# Editing a nanobody against the type II secretion component PulF

A lone arginine, set in a helix, supplied the only positive charge at a target site otherwise made of exposed β-strands and acidic loops. The target was the type II secretory pathway component PulF from Rhodobacterales, possibly a single domain of it, and the binder was a nanobody (VHH). All structures and binding outcomes described here came from computation, with no experimental measurement behind them.

Target sequence: MTEEKKPKRPQQVFTLVIEVGRCAGDGLPKGATGAALMCYASGVDEAEAVRETVALLKTADMAPLDVSGYGTLEERLANGDEIDAEERALMQRALAENSVVVAQVTPFYD

Starting nanobody: EVQLVESGGGLVQAGGSLRLSCVASGINISSHSMAWYRQPPGNERDWVATIIFRLTYYADSVKGRFTVSRDNAKNTLYLQMNSLEPEDTATYYCWDDNRQIWGQGTLVTVSS

Modelled complex:
């Protein structure tokens, strides 16, 4: 017998949108009052993906304020989303690296 | 070819309403961060509104008067503008933040 390992729940990639405020050193453009970050995050479930994403953003000196979840790749396809090759590649990168990819930063200006 | 084409601009009296459209071709915008900007005559482009999935964000100057929306089946972004004021006069541009492309703009003139 090879070494015994506990069964692992499969990792999936979750689509999240994180609203952030402003903090010193957050790297957001001058004049912006906040931003929305589109993220692809690996996790066994959404709660883990959210926790890992929030933790990453805090280590980057950002101020997460709100999180909206949009499901796994499979769930988005089942809901009729069209997901092009570029977006799929970013999602696959997040999954393959067991990580969070910040795919888009959309600043607000007020 | 990838294009964003705005339409629906024109002359409108203060207090009036107008609906702008932005039709995308050559790309699918359903999961993109899409925005409206405007450029008043002789000024820089100012952010107006952003839509990401079902989330919407607005500049303070238009909050409560303008509504951004998207029809994914038509690959089209909309801006409903109500209670228009002369200071809303500008060329309005559609922006795909993911692809970093602008439309050609549509002129809105609000007269008193």
């Amino acid at each position: 017998m090879t070494e015994e390992k506990k069964p692992k729940r499969p990792q999936q990639v979750f689509t999240l949108v994180i609203e952030v405020g402003r903090c010193a050193g957050d790297g957001l453009p001058k004049g912006a009052t906040g931003a929305a970050l589109m993220c692809y995050a690996s996790g066994v479930d959404e709660a883990e993906a959210v926790r890992e994403t929030v933790a990453l953003l805090k280590t980057a000196d950002m101020a997460p304020l709100d999180v909206s979840g949009y499901g796994t790749l499979e769930e988005r396809l089942a809901n009729g989303d069209e997901i092009d090759a570029e977006e799929r590649a970013l999602m696959q990168r997040a999954l393959a690296e067991n990580s969070v990819v910040v795919a888009q930063v959309t600043p607000f200006y007020d | 070819e990838v294009q964003l084409v705005e339409s629906g601009g024109g002359l409108v009296q203060a207090g009036g309403s107008l609906r702008l459209s932005c039709v995308a071709s050559g790309i699918n915008i359903s999961s993109h961060s899409m925005a409206w900007y405007r450029q008043p005559p002789g000024n820089e482009r100012d952010w107006v509104a952003t839509i990401i999935f079902r989330l919407t964000y607005y500049a303070d100057s238009v909050k409560g008067r303008f509504t951004v929306s998207r029809d994914n089946a038509k690959n089209t972004l909309y801006l409903q503008m109500n209670s228009l004021e002369p200071e809303d006069t500008a060329t309005y541009y559609c922006w795909d933040d993911n692809r970093q492309i602008w439309g050609q703009g549509t002129l809105v003139t609000v007269s008193s």

Numbering ran sequentially along each chain rather than following an antibody scheme. In the starting model, the nanobody's CDR2 lay across the target's strands, with F53 reaching that arginine, R76. CDR1 faced target E82, E87 and T106, CDR3 met Q104 and T106, and framework W47 rested against F108 and Y109. Each mutant was built on and compared with the best design so far, called the incumbent. All edits were to the nanobody.

## 1. S33A + Y57L

Predicted engagement of the target by S33A + Y57L waned. In CDR1, S33 had hydrogen-bonded to target T106, while Y57 in CDR2 had covered target A36 and F108. The edits removed a hydroxyl and an aromatic ring, either of which might have mattered, but the mutant could not be placed reliably on the target.

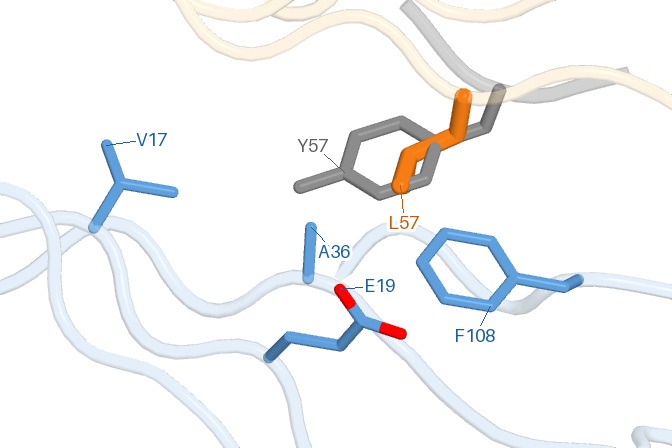
Y57L near target V17, E19, A36 and F108, with the old side chain in gray, the new one in orange and target residues in blue. Each close-up shows one of several predicted models, with close polar atoms joined by dashes; the text counts only contacts that most of the models share.

## 2. S33D + D97L

The S33D + D97L mutant looked like a worse binder than the incumbent in the prediction. D97 in CDR3 had hydrogen-bonded to target Q104 and T106, which a leucine side chain cannot do, and aspartate replaced the neutral S33 beside T106 with a charge. No dependable pose emerged to distinguish these possible costs.

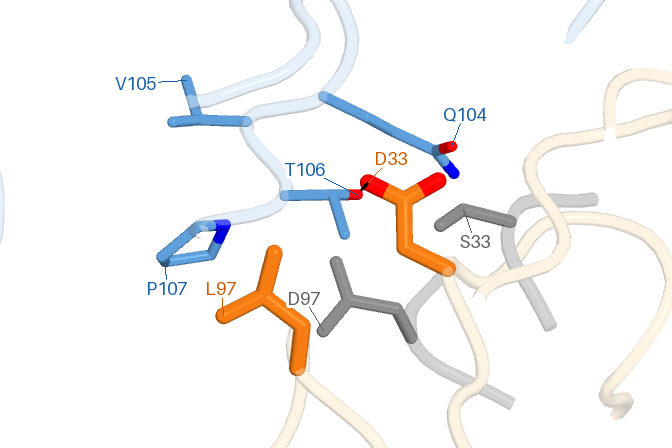
D97L and S33D with target Q104, V105, T106 and P107.

## 3. T50Y

Of the incumbent and the T50Y mutant, the better predicted binder was the incumbent. T50 in CDR2 had only grazed target T106, and with tyrosine there the binding arrangement became uncertain. The slight original contact probably did not signal enough room for a ring.

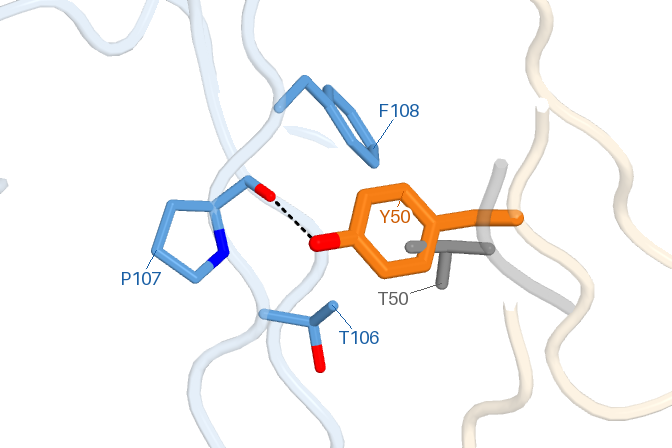
T50Y beside target T106, P107 and F108.

## 4. F53Y + L55F

F53Y + L55F counted as a loser for predicted binding. In CDR2, F53 had nestled among target T15, V17, M38, Y70 and R76, and L55 had lain against V17 and S68. Both replacements added bulk and might have crowded this surface, although the mutant's placement was too doubtful to show it.

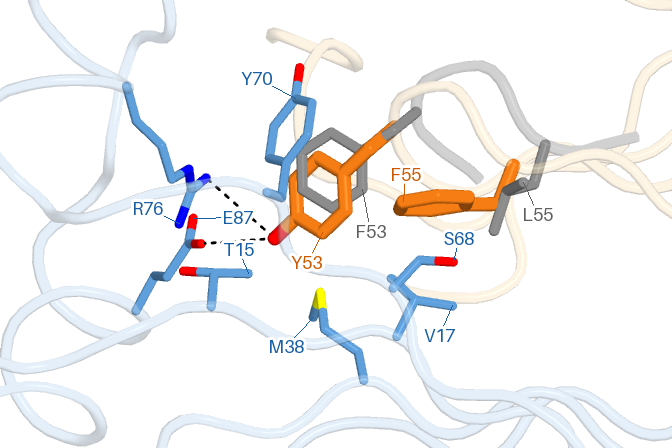
F53Y and L55F with target T15, V17, M38, S68, Y70 and R76.

## 5. I52W + F53N

Modelled engagement weakened with I52W + F53N. The edits put a large indole where CDR2 residue I52 had touched target V17, and a small polar amide where F53 had met M38, Y70 and their neighbours. Crowding and lost hydrophobic contact were both plausible, but no trustworthy complex was obtained.

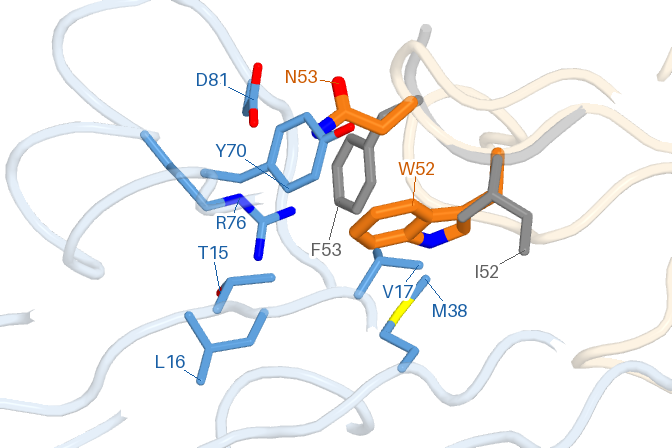
I52W and F53N, laid onto the incumbent's pose, with target T15, V17, M38, Y70 and R76.

## 6. S30R + D97H

The S30R + D97H mutant was predicted to be a far better binder than the incumbent. S30 in CDR1 had merely brushed target E82, whereas R30 formed a salt bridge with D81 and a hydrogen bond to the backbone of N79. H97 gave up the aspartate's hydrogen bonds and leaned against target Q104. Nearby, nanobody S33 switched its hydrogen bond from T106 to Q104, S31 left E87 for D81, and T50 settled against T106.

Adding a positive charge and removing a negative one probably suited this acidic target, though neither edit was tested alone. Both were carried forward.

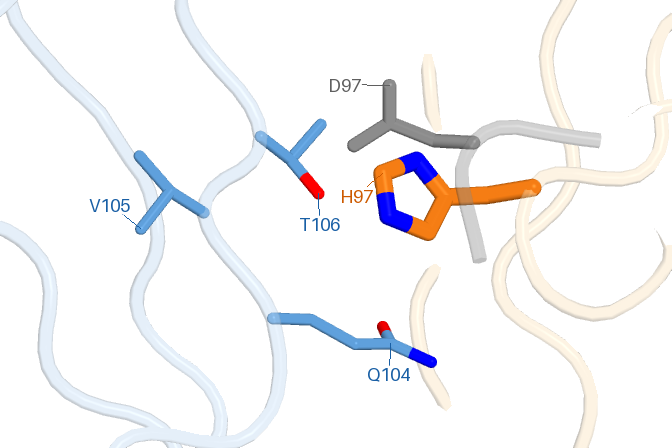
D97H next to target Q104, V105 and T106.

## 7. F53Y + Y57F

Between the new incumbent and F53Y + Y57F, the prediction favored the incumbent by a wide margin. The pair added a hydroxyl to the ring lying among target M38, Y70 and R76, and removed one from the ring over E19, A36 and F108. Burying an unpartnered hydroxyl can be costly, but without a reliable pose this remained conjecture.

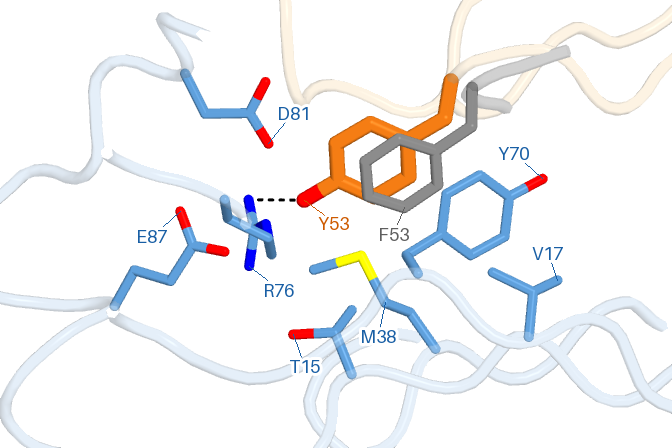
F53Y among target T15, V17, M38, Y70 and R76.

## 8. T50S + Y57D

T50S + Y57D was a heavy loser for computed binding. T50 had rested on target T106, and Y57 on E19, A36 and F108. The nanobody adopted a different pose, in which neither replacement kept a consistent contact. Both edits removed nonpolar surface, and aspartate might also have been repelled by target E19.

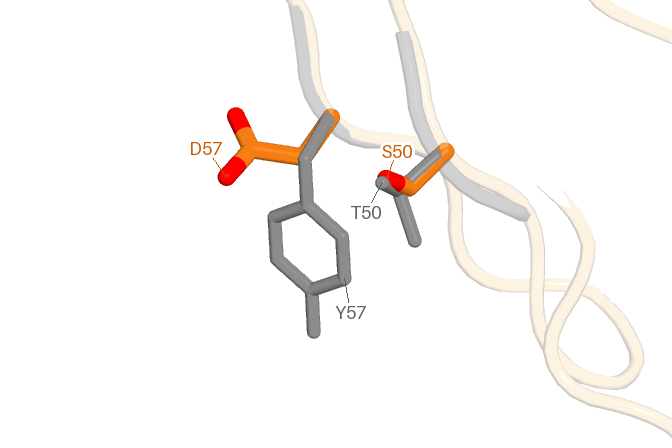
Y57D and T50S, with the incumbent laid onto the mutant's pose and no target residue near enough to draw.

## 9. F53Y + Y57M

Predicted engagement fell sharply with F53Y + Y57M. Methionine offered a flexible chain in place of the flat ring against target A36 and F108, while tyrosine again replaced the phenylalanine beside M38 and Y70. The pose was unresolved. Recurring losses cast suspicion on F53Y, although it had always been accompanied by another edit.

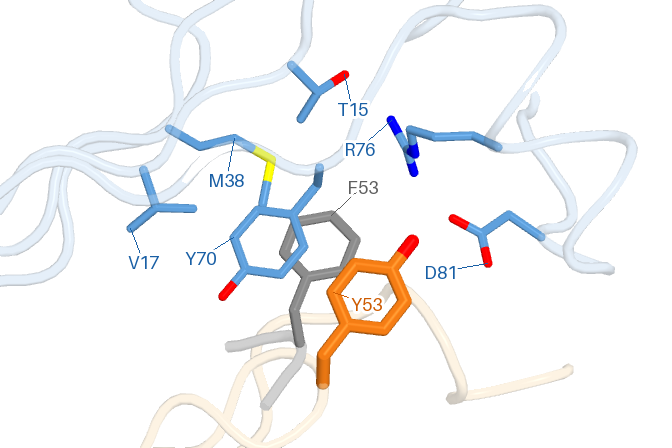
F53Y, laid onto the incumbent's pose, with target T15, V17, M38, Y70 and R76.

## 10. S33T + F53S

The S33T + F53S mutant looked like a far worse binder in the model. Threonine retained the hydroxyl with which S33 had bonded to target Q104 but added a methyl branch, and serine at 53 was too small to span the surface from T15 to R76. Losing the ring seemed the more drastic change, but no credible pose was available to confirm its role.

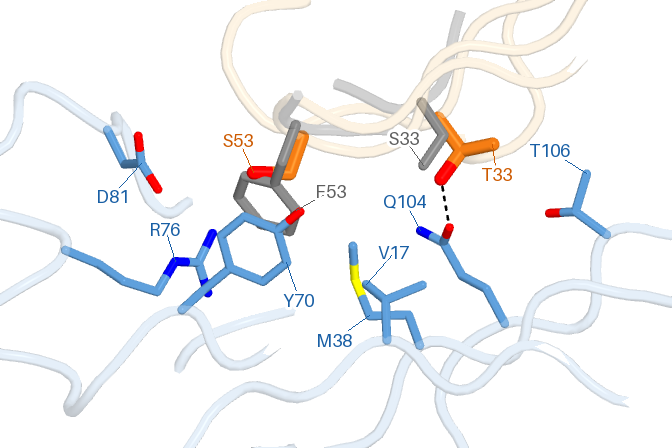
F53S and S33T with target V17, M38, Y70, R76, Q104 and T106.

## 11. L55K

Of the incumbent and the L55K mutant, the mutant was by far the better predicted binder. L55 had made nonpolar contact with target V17, S68 and Y70. K55 kept the V17 contact and added a salt bridge to D66 and a hydrogen bond to S68. Lysine apparently suited this boundary between nonpolar and polar surface, its hydrocarbon stem standing in for leucine while its amine reached new partners.

CDR1 also adjusted: N28 released target E82 and R30 moved against it, losing its bond to N79, while the S31 backbone bonded to Q104 and S33 regained T106. L55K was carried forward.

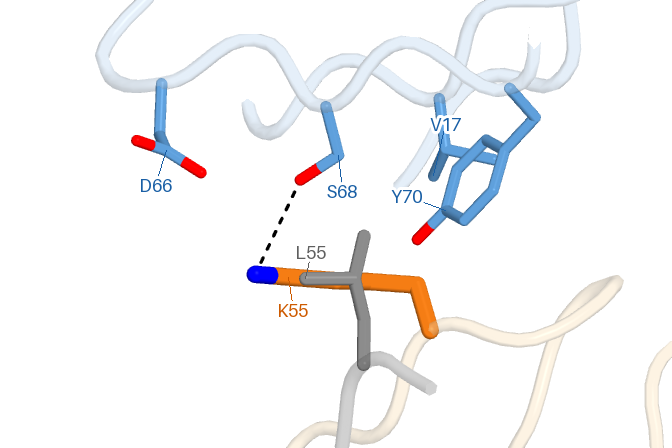
L55K with target V17, D66, S68 and Y70.

## 12. S33Y + T50I

S33Y + T50I rated as a substantial loser for predicted binding. In the updated incumbent, S33 hydrogen-bonded to target T106 and T50 touched F108. Larger side chains at both positions might have held the nanobody off this strand, though the mutant's placement was too uncertain to tell.

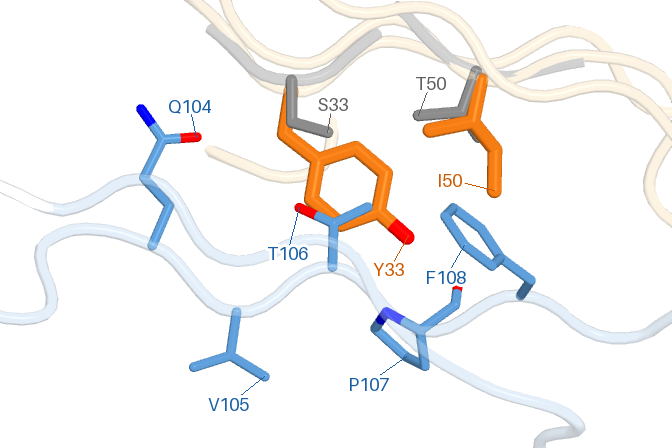
S33Y and T50I, laid onto the incumbent's pose, along target Q104, V105, T106, P107 and F108.

## 13. R30N + A59N

Computed engagement declined with R30N + A59N. R30 had lain against target E82 and bonded to its backbone, whereas the shorter, neutral N30 scarcely reached it. In CDR2, N59 gained a hydrogen bond to target D110, which alanine had only skimmed. The new bond seemingly did not make up for losing a long cationic side chain beside the acidic loop, although the edits were not separated.

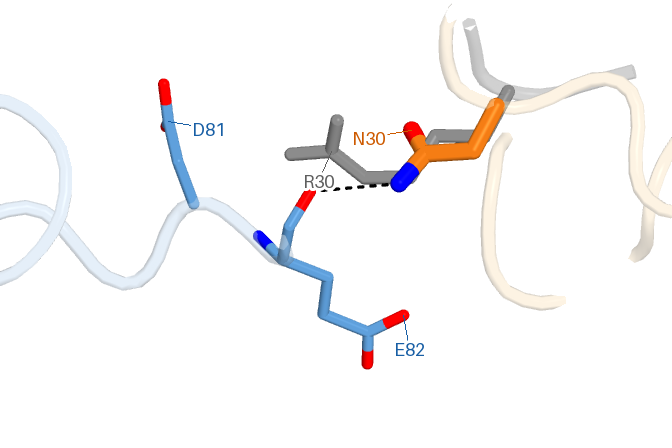
R30N near target D81 and E82.

## 14. Y57F

The Y57F mutant looked like neither a better nor a worse binder in the prediction, and the incumbent stayed. Phenylalanine reproduced the tyrosine's contacts with target V17, E19, A36 and F108, suggesting that the hydroxyl was dispensable. This pointed to F53Y as the likelier culprit in mutant 7, albeit on an earlier background.

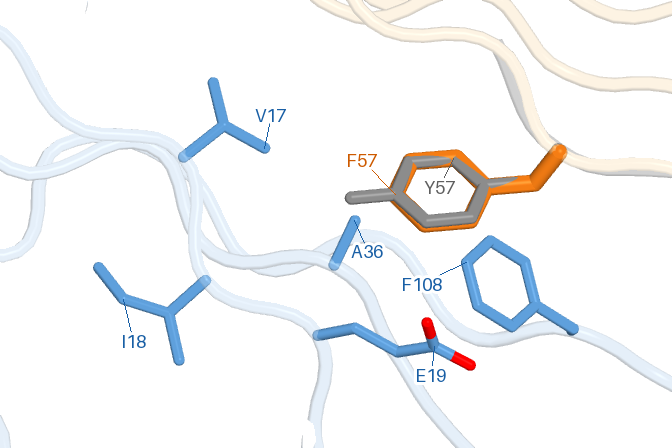
Y57F over target V17, E19, A36 and F108.

## 15. S31R

Between the incumbent and S31R, neither emerged as the better predicted binder. R31 in CDR1 preserved the serine's backbone hydrogen bond to target Q104, formed salt bridges with D84 and E86, and touched E87. These additions did not explain the flat outcome. Exposed ion pairs may barely repay the cost of shedding water and immobilizing a side chain. The edit was not kept.

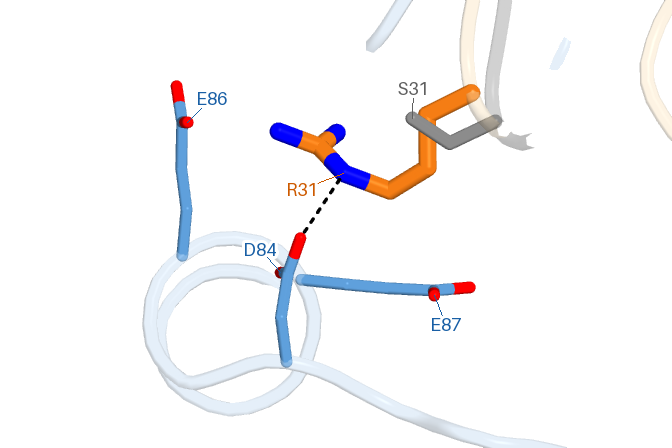
S31R with target D84, E86 and E87.

## 16. R30K

R30K was neutral for predicted binding, so arginine remained. Lysine kept the hydrogen bond to the backbone of target E82, with less close contact against that residue. Together with mutant 13, this suggested that reach and positive charge mattered more here than the guanidinium group itself.

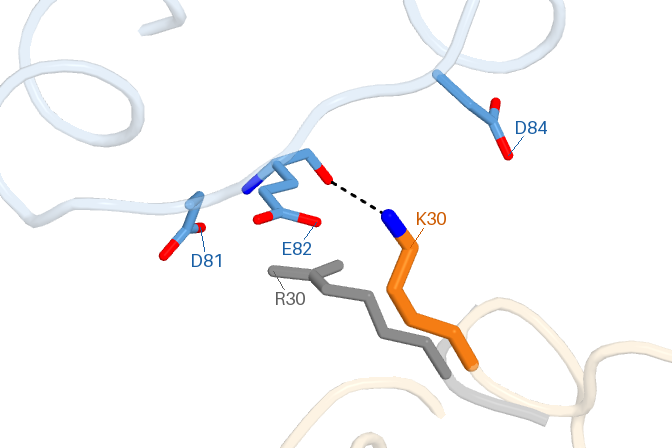
R30K beside target D81, E82 and D84.

## 17. F53W + Y57R

Modelled engagement dropped steeply with F53W + Y57R. W53 retained target Y70 and R76 and reached D81, but lost the phenylalanine's contacts with T15 and M38. R57 formed salt bridges with target E19 and D110 and still touched F108, but abandoned V17 and A36. Nanobody T50, D60 and H97 also lost contacts with F108, D110 and T106, respectively. The new charge pairs apparently could not offset a poorer fit across the strands.

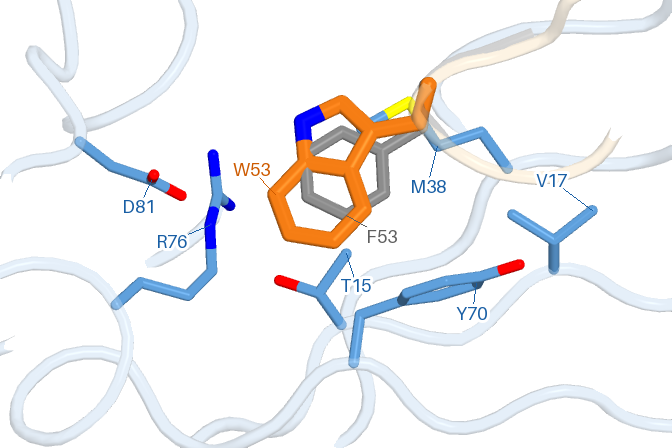
F53W among target T15, V17, M38, Y70, R76 and D81.

## 18. H32F + N98D

The H32F + N98D mutant appeared about equal to the incumbent in predicted binding and was not adopted. Both original residues had only grazed target Q104. F32 in CDR1 pressed against M38, E87 and Q104, and D98 in CDR3 hydrogen-bonded to Q104, which nanobody I52 now also touched. However, R30 loosened against E82 and S31 lost its backbone bond to Q104, so gains and losses may have cancelled.

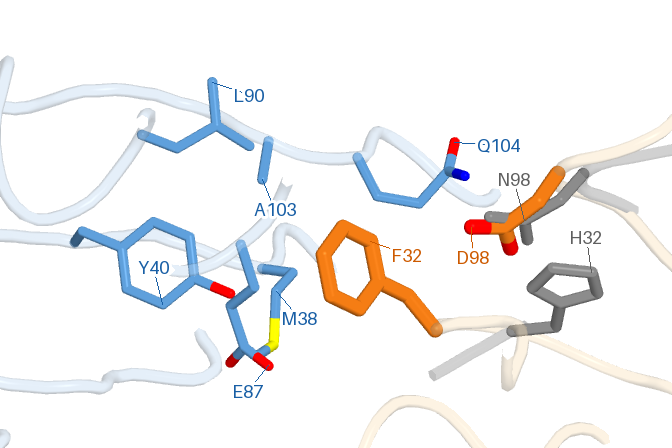
H32F and N98D with target M38, Y40, E87, L90 and Q104.

## 19. I52V + Y57F

Of the incumbent and I52V + Y57F, the better predicted binder was the mutant. I52 had touched target A36 and M38, whereas the smaller V52 sat against V17, A36 and T106. F57 preserved the tyrosine's contacts, and nanobody S33 gained a hydrogen bond to target Q104. Since Y57F alone had been neutral on the same incumbent, the gain probably came from I52V or the combination, perhaps because the smaller side chain let CDR2 seat more snugly. Both edits were kept.

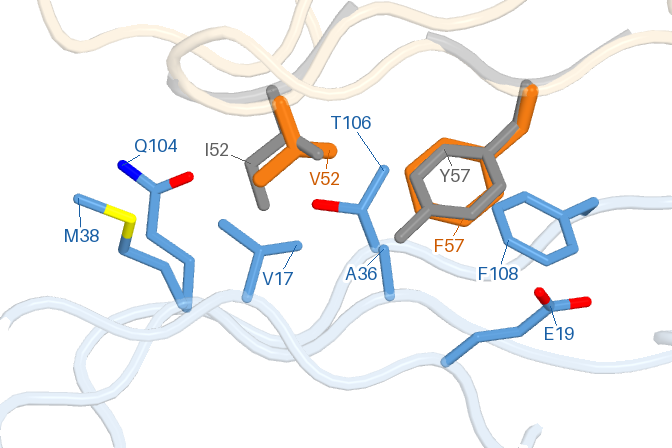
Y57F and I52V with target V17, E19, A36, M38, Q104, T106 and F108.

## The best design and the target's preferences

Mutant 19 was the best design overall, carrying S30R + I52V + L55K + Y57F + D97H. It was predicted to bind far better than the starting nanobody, and its interface was modelled with confidence.

Final nanobody: EVQLVESGGGLVQAGGSLRLSCVASGINIRSHSMAWYRQPPGNERDWVATIVFRKTFYADSVKGRFTVSRDNAKNTLYLQMNSLEPEDTATYYCWDHNRQIWGQGTLVTVSS

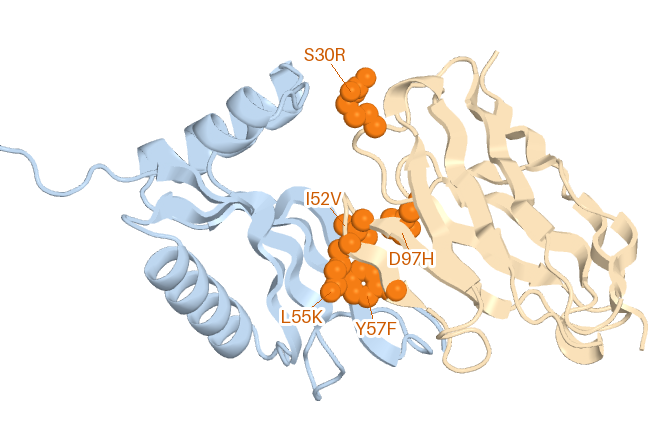
The whole final complex, with the target in pale blue, the nanobody in pale orange and side chains that differ from the start as orange spheres.

The predictions favored a closely fitted hydrophobic centre over the target's strands. Nanobody F53 lay against target T15, M38, Y70 and R76, and the compact V52 against V17, A36 and T106. An aromatic ring at 57, either phenylalanine or tyrosine, covered V17, E19, A36 and F108, while framework W47 extended the interface over F108, Y109 and D110.

Around this centre, the predictions favored long, positive side chains at particular positions. Nanobody K55, the clearest single improvement, paired with target D66 and bonded to S68. R30 paired with E82, with lysine an acceptable substitute when tested, and the unedited R54 paired with D81. Along the target strand from Q104 to P107, the best design kept a small hydroxyl at 33, bonded to Q104 and T106, and a histidine at 97, bonded to the V105 backbone and resting against T106 and P107.

The predictions disfavored a bulky ring at 50. Every mutant that replaced S33 or F53, or removed the aromatic ring at 57, also fared worse, though each carried a second edit. Extra salt bridges brought no predicted benefit at 31 and did not rescue a mutant whose central fit had loosened, so added charge appeared most useful where it left the hydrophobic contacts intact.